# Designing a nanobody against a Catenulispora glyoxalase

The target is a glyoxalase from Catenulispora.

Target sequence: MTALALDHVGINVPETSFPFWQELLRHLGASLELDGNHFDAHISDGTFLCVTATKEPHAGAGYHRRRTGLSHLALRLRTREDVAALVSDFLEPRGIKPLYGGPTDYDYAPGYFALYFEDPSRLKIEIMTSKVQA

Starting nanobody, numbered sequentially along the chain: QVQLQESGGGLVQAGGSLRLSCAASGTTDDIDLMGWYRQAPGKEREFVATILYDGGKSYADSVKGRFTISRDNAKNTVYLQMNSLKPEDTAVYYCAVYDDDSYDPTYWGQGTQVTVSS

Folding the sequences together gives this model.
């Protein structure tokens, strides 16, 4: 039996969303390696997120989370307090309202606590924690 | 505009069960979050349970283990199975749908009365 782990994911975001992703991932403590319209964000040992600003001729299609493609992205923090603090420390200063009324418990796993919000293109972002830690 | 039609309320003895239903109409989009709230006489409306389109569920502490929320996405219908009912569960139960941009539910049903006699 071979152990499987996620190594990385690449996402393309509109140019208007590119600075938002830099700010968010730096705020969450990722190390960023920026090169023009692209950066790698190192999230945990060996796992990273690649973010690229979409350019012509491909920019016209836009993003919609209900279309075939990426529906949302979930990132894990260590504690419920870290998840809750993102509302006051990152969302509120930027005028971003949480989806679904703010962070709350879900029955996906023991202690699962999740905050949902959107980037500028309405890409859904989930920031969560649970008792099952990485 | 989303319209919500609730059913299934009634009078039941303590320890009994009821199943509430709420069908949503008036939209072509899938509804991400549906839920139930309740209001007892002289009290504020309180959260009971919510369910996401993908089945993630959240419950108030007072109903955990007794109530089960579920949904049928093809029918845009949410259900609340209420078991081991207590007199303190007596309330008007409201179906609710959240607006993407608000902390609070945006669309409400007209409510269905649940009365639990001792």
């Amino acid at each position: 039996m071979t152990a499987l782990a996620l190594d990385h994911v690449g996402i393309n975001v509109p140019e208007t969303s590119f600075p938002f992703w830099q700010e968010l991932l730096r705020h969450l403590g990722a190390s960023l390696e920026l090169d023009g319209n692209h950066f790698d964000a190192h999230i945990s040992d060996g796992t990273f997120l690649c973010v690229t600003a979409t350019k012509e001729p491909h920019a016209g299609a836009g993003y919609h989370r209900r279309r075939t493609g990426l529906s949302h992205l979930a990132l894990r923090l260590r504690t419920r307090e870290d998840v809750a603090a993102l509302v006051s420390d990152f969302l509120e200063p930027r005028g971003i309202k949480p989806l679904y009324g703010g962070p709350t418990d879900y029955d996906y796993a023991p202690g699962y606590f999740a905050l949902y919000f959107e980037d500028p293109s309405r890409l859904k972002i989930e920031i969560m924690t649970s008792k099952v830690q990485a | 505009q989303v319209q919500l039609q609730e059913s299934g309320g009634g009078l039941v003895q303590a320890g009994g069960s009821l199943r509430l239903s709420c069908a949503a109409s008036g939209t072509t989009d899938d509804i991400d979050l549906m839920g139930w709230y309740r209001q007892a006489p002289g009290k504020e409306r309180e959260f009971v349970a919510t369910i996401l389109y993908d089945g993630g569920k959240s419950y108030a502490d007072s109903v955990k283990g007794r109530f089960t929320i579920s949904r049928d996405n093809a029918k845009n219908t949410v259900y609340l199975q209420m078991n081991s009912l207590k007199p303190e569960d007596t309330a008007v139960y409201y179906c609710a749908v959240y607006d993407d941009d608000s902390y609070d539910p945006t669309y409400w049903g007209q409510g269905t009365q649940v009365t639990v006699s001792s």

All structures and changes in binding described here are computational predictions, not measurements.

## CDR1 and CDR2 around the target's tyrosines

Mutant 1 combines the binder swaps p.Leu33Glu and p.Ser58Thr, and ranks far worse than the starting design, which serves as the reference. Originally, Leu33 rests against target Tyr100 and Ser58 hydrogen-bonds to the backbone of target Asp105. The mutant has no reliable predicted pose. Placing a charge against an aromatic ring may be costly, but either swap could be responsible.

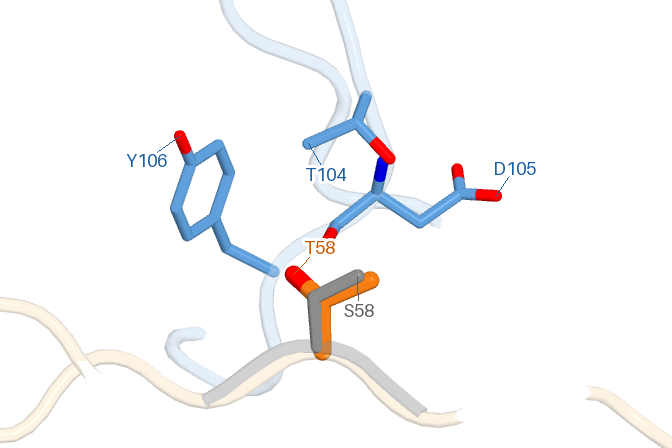
The p.Ser58Thr swap is overlaid on the reference pose, with the old side chain gray, the new one orange, and target Thr104, Asp105 and Tyr106 blue. Dashes in these pictures mark polar contacts in a single prediction; the description keeps to bonds found in a majority of the models.

With p.Asp32Trp and p.Gly56Tyr, mutant 2 is predicted to bind much worse. In the reference, Asp32 lies against target Tyr100 and hydrogen-bonds to it, while Gly56 skims target residues 106 to 108. The model cannot place the mutant confidently, perhaps because these sites lack room for large rings.

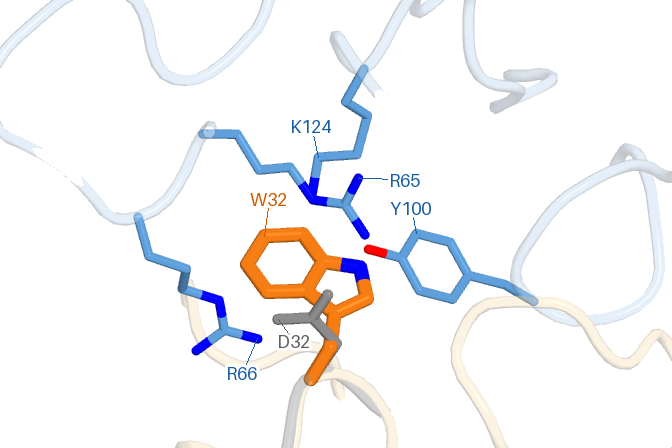
The p.Asp32Trp swap is overlaid on the reference pose near target Arg65, Arg66, Tyr100 and Lys124.

Mutant 3, carrying p.Leu52Phe and p.Asp101Glu, greatly underperforms in silico. Binder Leu52 nestles against target Tyr100 and Tyr106, whereas Asp101 has no consistent partner. No dependable pose emerges after the swaps, so crowding by the bulkier phenylalanine is only a plausible guess.

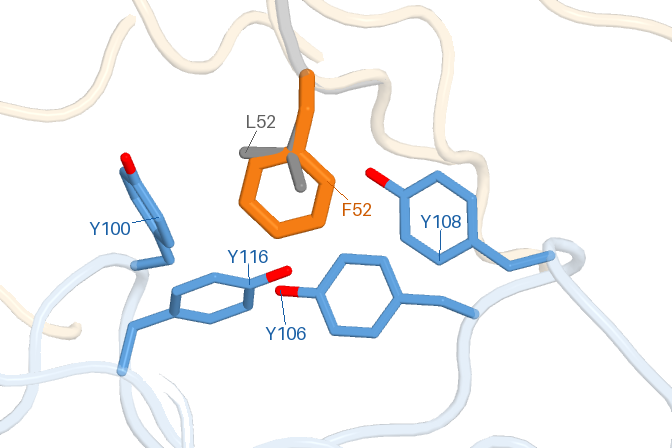
The p.Leu52Phe swap is overlaid on the reference pose among target Tyr100, Tyr106, Tyr108 and Tyr116.

Mutant 4 pairs p.Leu33Met with p.Tyr103Ser, and predicted binding is improved, making it the new reference. Methionine, hydrophobic but more flexible than leucine, preserves the packing against target Tyr100. Binder position 103 only grazes the target before and after, and Ile31 gains a backbone hydrogen bond to target Arg66. Neither swap can be credited alone.

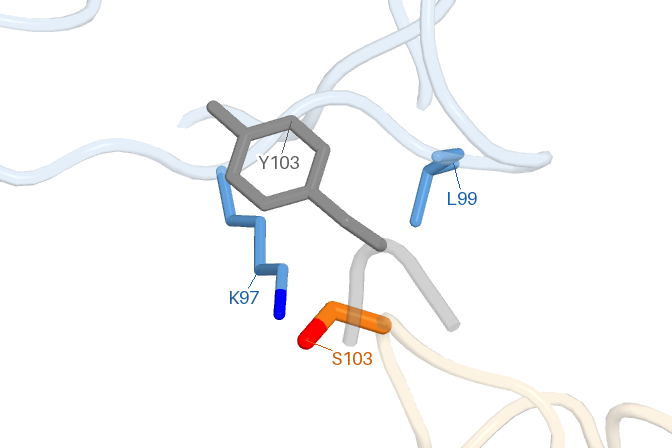
The p.Tyr103Ser swap appears near target Lys97 and Leu99, with the old binder overlaid on the new pose.

Adding p.Gly55Tyr and p.Asp104Asn makes mutant 5 far less likely to bind, by the model. Gly55 only brushes target Asp107, while its replacement packs against target Tyr108. Position 104 loses its faint contact with target Lys97. Although binder Asp30 and Asp32 gain salt bridges to target Arg66, Ile31 loses its bond to that residue, Asp54 its bond to target Tyr108, and Lys57 its salt bridge to target Asp107. New contacts can apparently displace more useful ones.

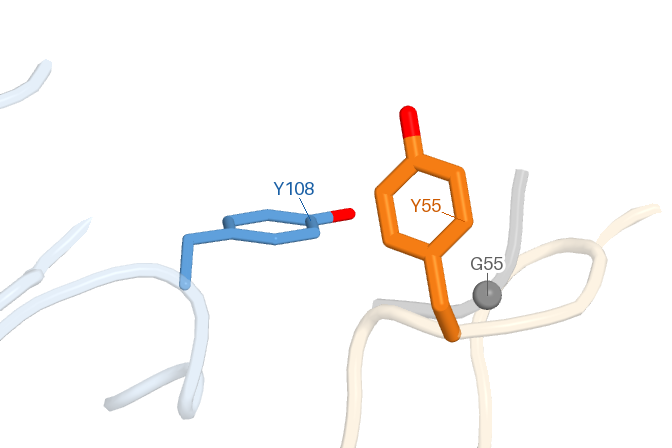
The p.Gly55Tyr swap is shown beside target Tyr108.

## CDR3 and the target's arginines

Mutant 6 introduces p.Asp100Leu and p.Asp101Ser and outperforms the reference in silico, so both swaps are carried forward. Beforehand, Asp100 forms salt bridges with target Arg65 and Arg66, and Asp101 with target Arg122. Leu100 instead packs against the first two arginines and keeps a backbone hydrogen bond to the third, which Ser101 scarcely reaches. Arginine offers a hydrocarbon stem as well as a charge, and covering it may be worth more here than pairing charges that water also stabilizes.

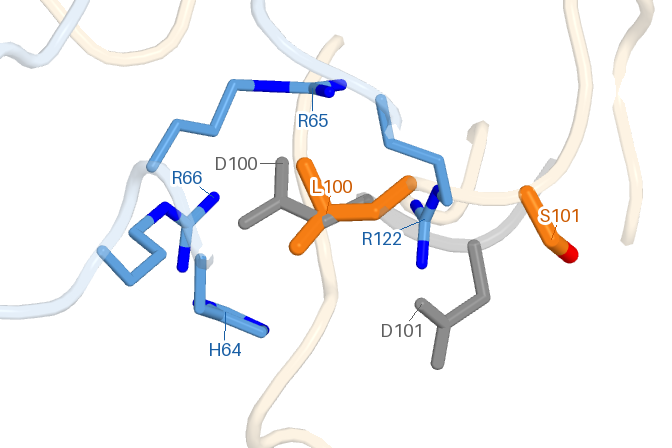
The swaps p.Asp100Leu and p.Asp101Ser are shown with target His64, Arg65, Arg66 and Arg122.

In mutant 7, p.Gly56Thr and p.Leu100Phe sharply reduce predicted binding. Without a trustworthy pose, the new contacts are unknown. Phenylalanine may fit the arginines less well than leucine does, or position 56, close to the target's loop, may tolerate no added bulk, as mutant 2 also suggests.

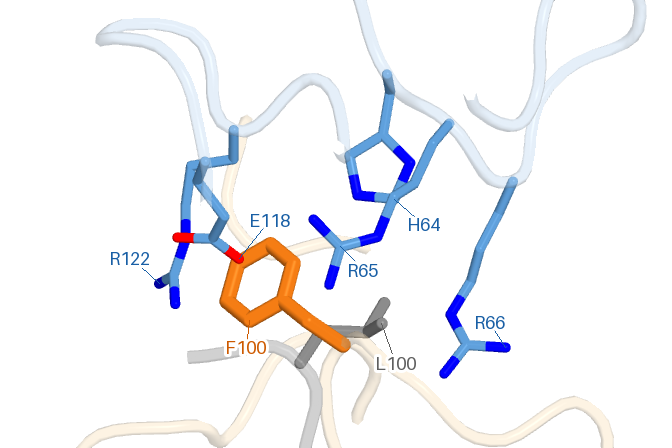
The p.Leu100Phe swap is shown with target His64, Arg65, Arg66, Glu118 and Arg122.

## CDR2 along target residues 104 to 108

Mutant 8, with p.Lys57Tyr and p.Ser58Gly, ranks worse. Tyr57 retains lysine's backbone hydrogen bonds and packing with target Asp107 but cannot form its salt bridge. Gly58 gives up serine's hydrogen bonds to target Thr104 and Asp105, along with packing against target Tyr106. New contacts from binder Asp30, Tyr37 and Phe47 apparently do not compensate.

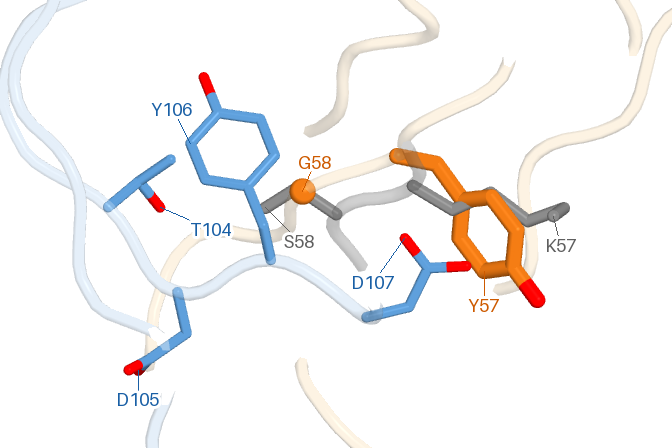
The swaps p.Lys57Tyr and p.Ser58Gly are shown along target Thr104, Asp105, Tyr106 and Asp107.

The swaps p.Leu52Ile and p.Ser101Ala leave mutant 9 less likely to bind, by the model. Leu52 contacts target Tyr100, Tyr106 and Tyr116 in the reference, but isoleucine, which branches closer to the backbone, misses Tyr106. Ala101 loses serine's slight contact with target Arg122. Shape may therefore matter at position 52 as well as hydrophobicity.

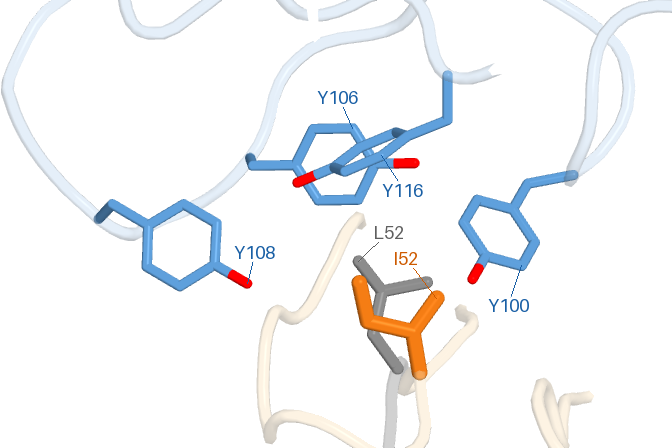
The p.Leu52Ile swap is shown among target Tyr100, Tyr106, Tyr108 and Tyr116.

Mutant 10 changes the same positions through p.Leu52Ser and p.Ser101Thr, and is predicted to bind worse. Ser52 trades leucine's aromatic packing for a hydrogen bond to target Tyr108, while Thr101 stays at the edge of target Arg122. Leucine seems to suit this tyrosine cluster, although each swap at 52 has come with one at 101.

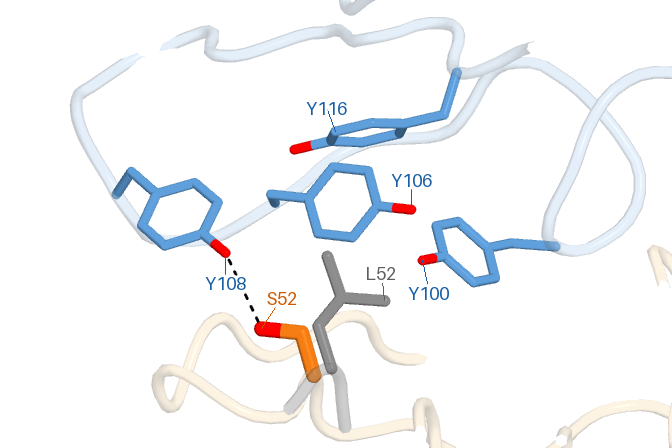
The p.Leu52Ser swap is shown among target Tyr100, Tyr106, Tyr108 and Tyr116.

## The loops around target Arg66 and Tyr100

For mutant 11, carrying p.Ile31Val and p.Gly55Ala, predicted binding is essentially unchanged, and mutant 6 remains the reference. Val31 keeps the hydrogen bond to target Arg66, which uses the binder's backbone and so need not depend on the side chain. Ala55, like glycine, only brushes target Asp107.

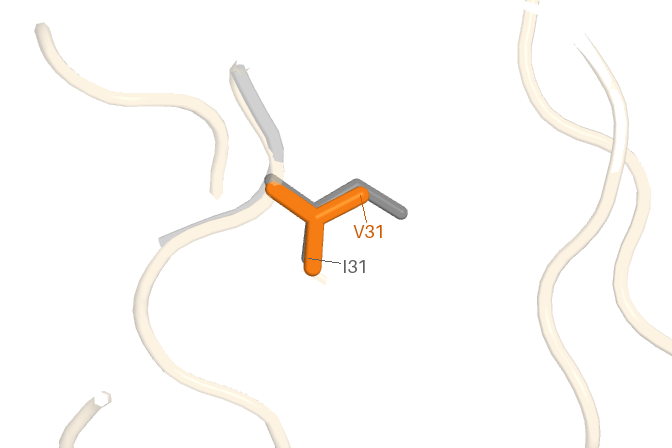
The p.Ile31Val swap is shown with no target residue near enough to draw.

Mutant 12 brings p.Asp30Tyr and p.Tyr98Trp, ranks better, and becomes the reference. Tyr30 packs against target His64, which aspartate hardly reached, and Trp98 presents a larger ring system to target Tyr100. Nearby, binder Ser101 gains a hydrogen bond to target Glu118, while Ser102 and Ser103 bond to the backbone of target Tyr100 and Gly101, respectively. Some contacts elsewhere disappear, but added aromatic packing and a better-seated CDR3 may outweigh them.

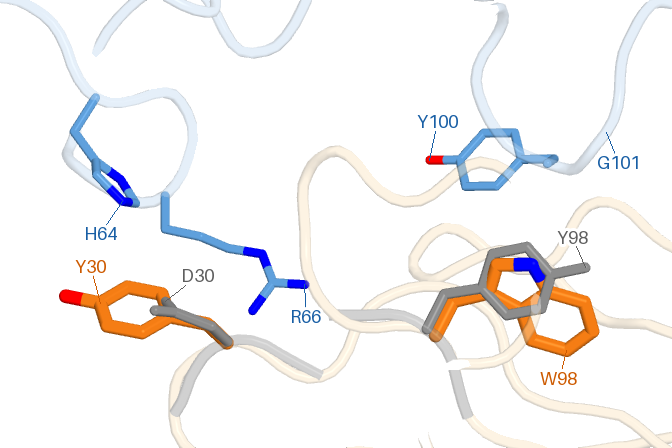
The swaps p.Tyr98Trp and p.Asp30Tyr are shown with target His64, Arg66, Tyr100 and Gly101.

With p.Ser102Ile and p.Ser103Met, mutant 13 underperforms by a wide margin in silico. The serines hold the target's 97 to 101 loop, largely through hydrogen bonds to its backbone. Their replacements leave it: Ile102 makes a backbone hydrogen bond to target Arg122, which Met103 merely grazes. Binder Ser101 also loses its hydrogen bonds, and Asp104 its salt bridge to target Lys97. Small polar residues probably let CDR3 lie close to the target.

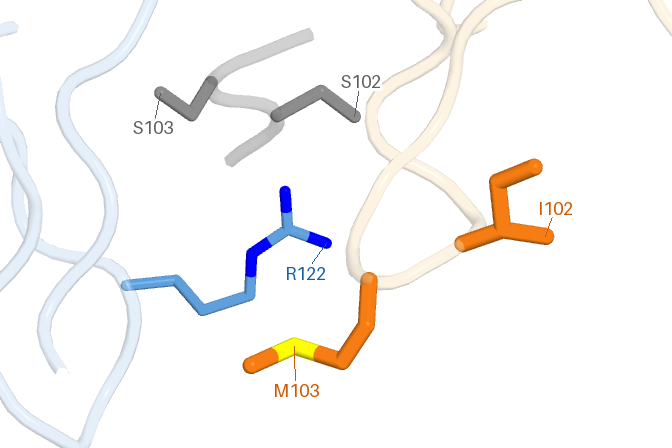
The swaps p.Ser103Met and p.Ser102Ile appear near target Arg122, with the old binder overlaid on the new pose.

Mutant 14 carries p.Tyr30Pro and p.Trp98Ser and is predicted to bind far worse. Pro30 loses the packing against target His64, and Ser98 no longer reaches target Tyr100. Binder Asp29 and Ile31 also lose their backbone hydrogen bonds to target Arg66, possibly because proline constrains the shape of CDR1.

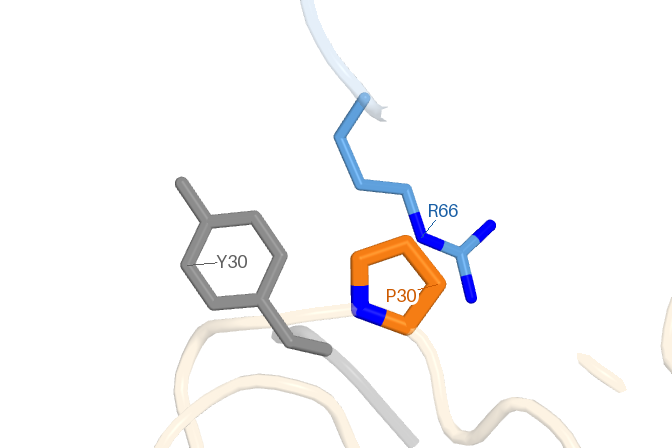
The p.Tyr30Pro swap appears near target Arg66, with the old binder overlaid on the new pose.

Mutant 15 combines p.Asp54Ile with p.Leu100Asp, and predicted binding is greatly reduced. Ile54 cannot supply aspartate's hydrogen bond to target Tyr108. Asp100 restores the salt bridges to target Arg65 and Arg66, yet binder Tyr53 loses its packing against that Arg66, as does Trp98 against target Tyr100. As in mutant 6, the design with these salt bridges ranks lower, though neither comparison isolates position 100.

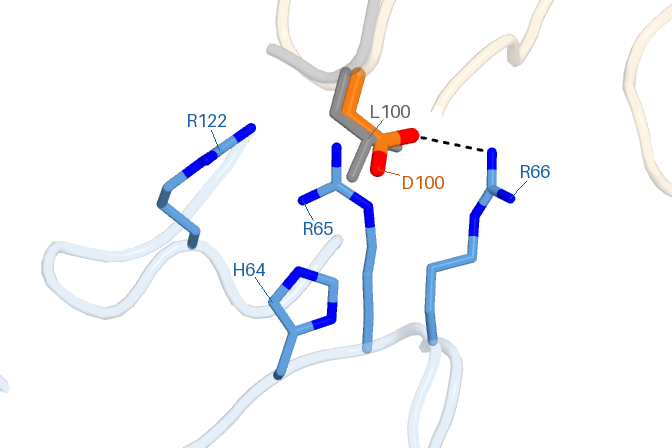
The p.Leu100Asp swap is shown with target His64, Arg65, Arg66 and Arg122.

Mutant 16, bearing p.Ser101Pro and p.Ser102Asn, ranks far worse. In the reference, Ser101 hydrogen-bonds to target Glu118 and Arg122, and Ser102 pairs backbone to backbone with target Tyr100. The model finds no convincing pose for the mutant. Proline removes a hydroxyl and restricts the backbone, which could unseat this segment, but asparagine may also contribute.

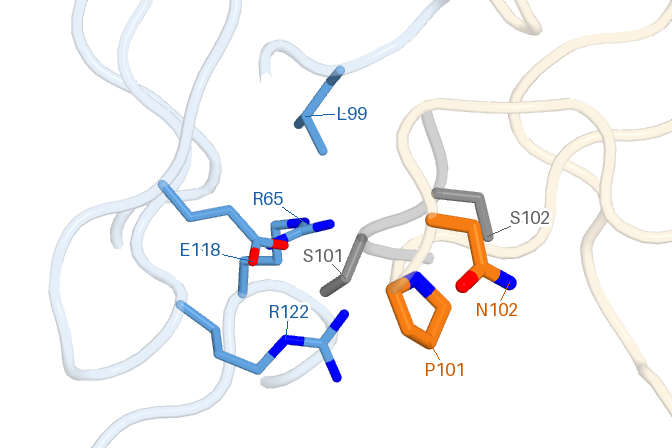
The swaps p.Ser101Pro and p.Ser102Asn are shown with target Arg65, Leu99, Glu118 and Arg122.

## The whole interface

The best design is mutant 12, which ranks far better than the start and has a confidently predicted interface. It accumulates p.Asp30Tyr, p.Leu33Met, p.Tyr98Trp, p.Asp100Leu, p.Asp101Ser and p.Tyr103Ser.

Final nanobody: QVQLQESGGGLVQAGGSLRLSCAASGTTDYIDMMGWYRQAPGKEREFVATILYDGGKSYADSVKGRFTISRDNAKNTVYLQMNSLKPEDTAVYYCAVWDLSSSDPTYWGQGTQVTVSS

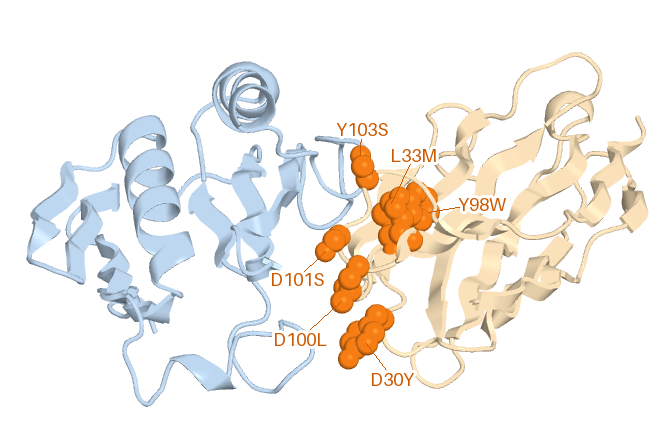
The final complex shows the target in pale blue, the binder in pale orange, and side chains that differ from the start as orange spheres.

The predictions favor a binder that surrounds target Tyr100, using hydrophobic Met33, Leu52 and Trp98 together with a hydrogen bond from Asp32. Along target residues 104 to 108, they favor polar partners: Asp54, a positive Lys57 and the hydroxyl of Ser58, with glycine retained at 56. Near target His64 and Arg66, they favor an aromatic residue at binder position 30 and leucine at 100, supported by CDR1 backbone hydrogen bonds. At binder positions 101 to 103, they favor serines, which reach target Glu118, Arg122 and the backbone around target Tyr100.

Because the swaps come in pairs, each single-position preference is an inference. With that caution, the predictions argue against large rings at binder positions 32, 52, 55, 56 and 100, bulky hydrophobic residues at 102 and 103, and proline at 30 or 101. They also discourage acids at 33, 100 and 101, even where the target's arginines offer salt bridges.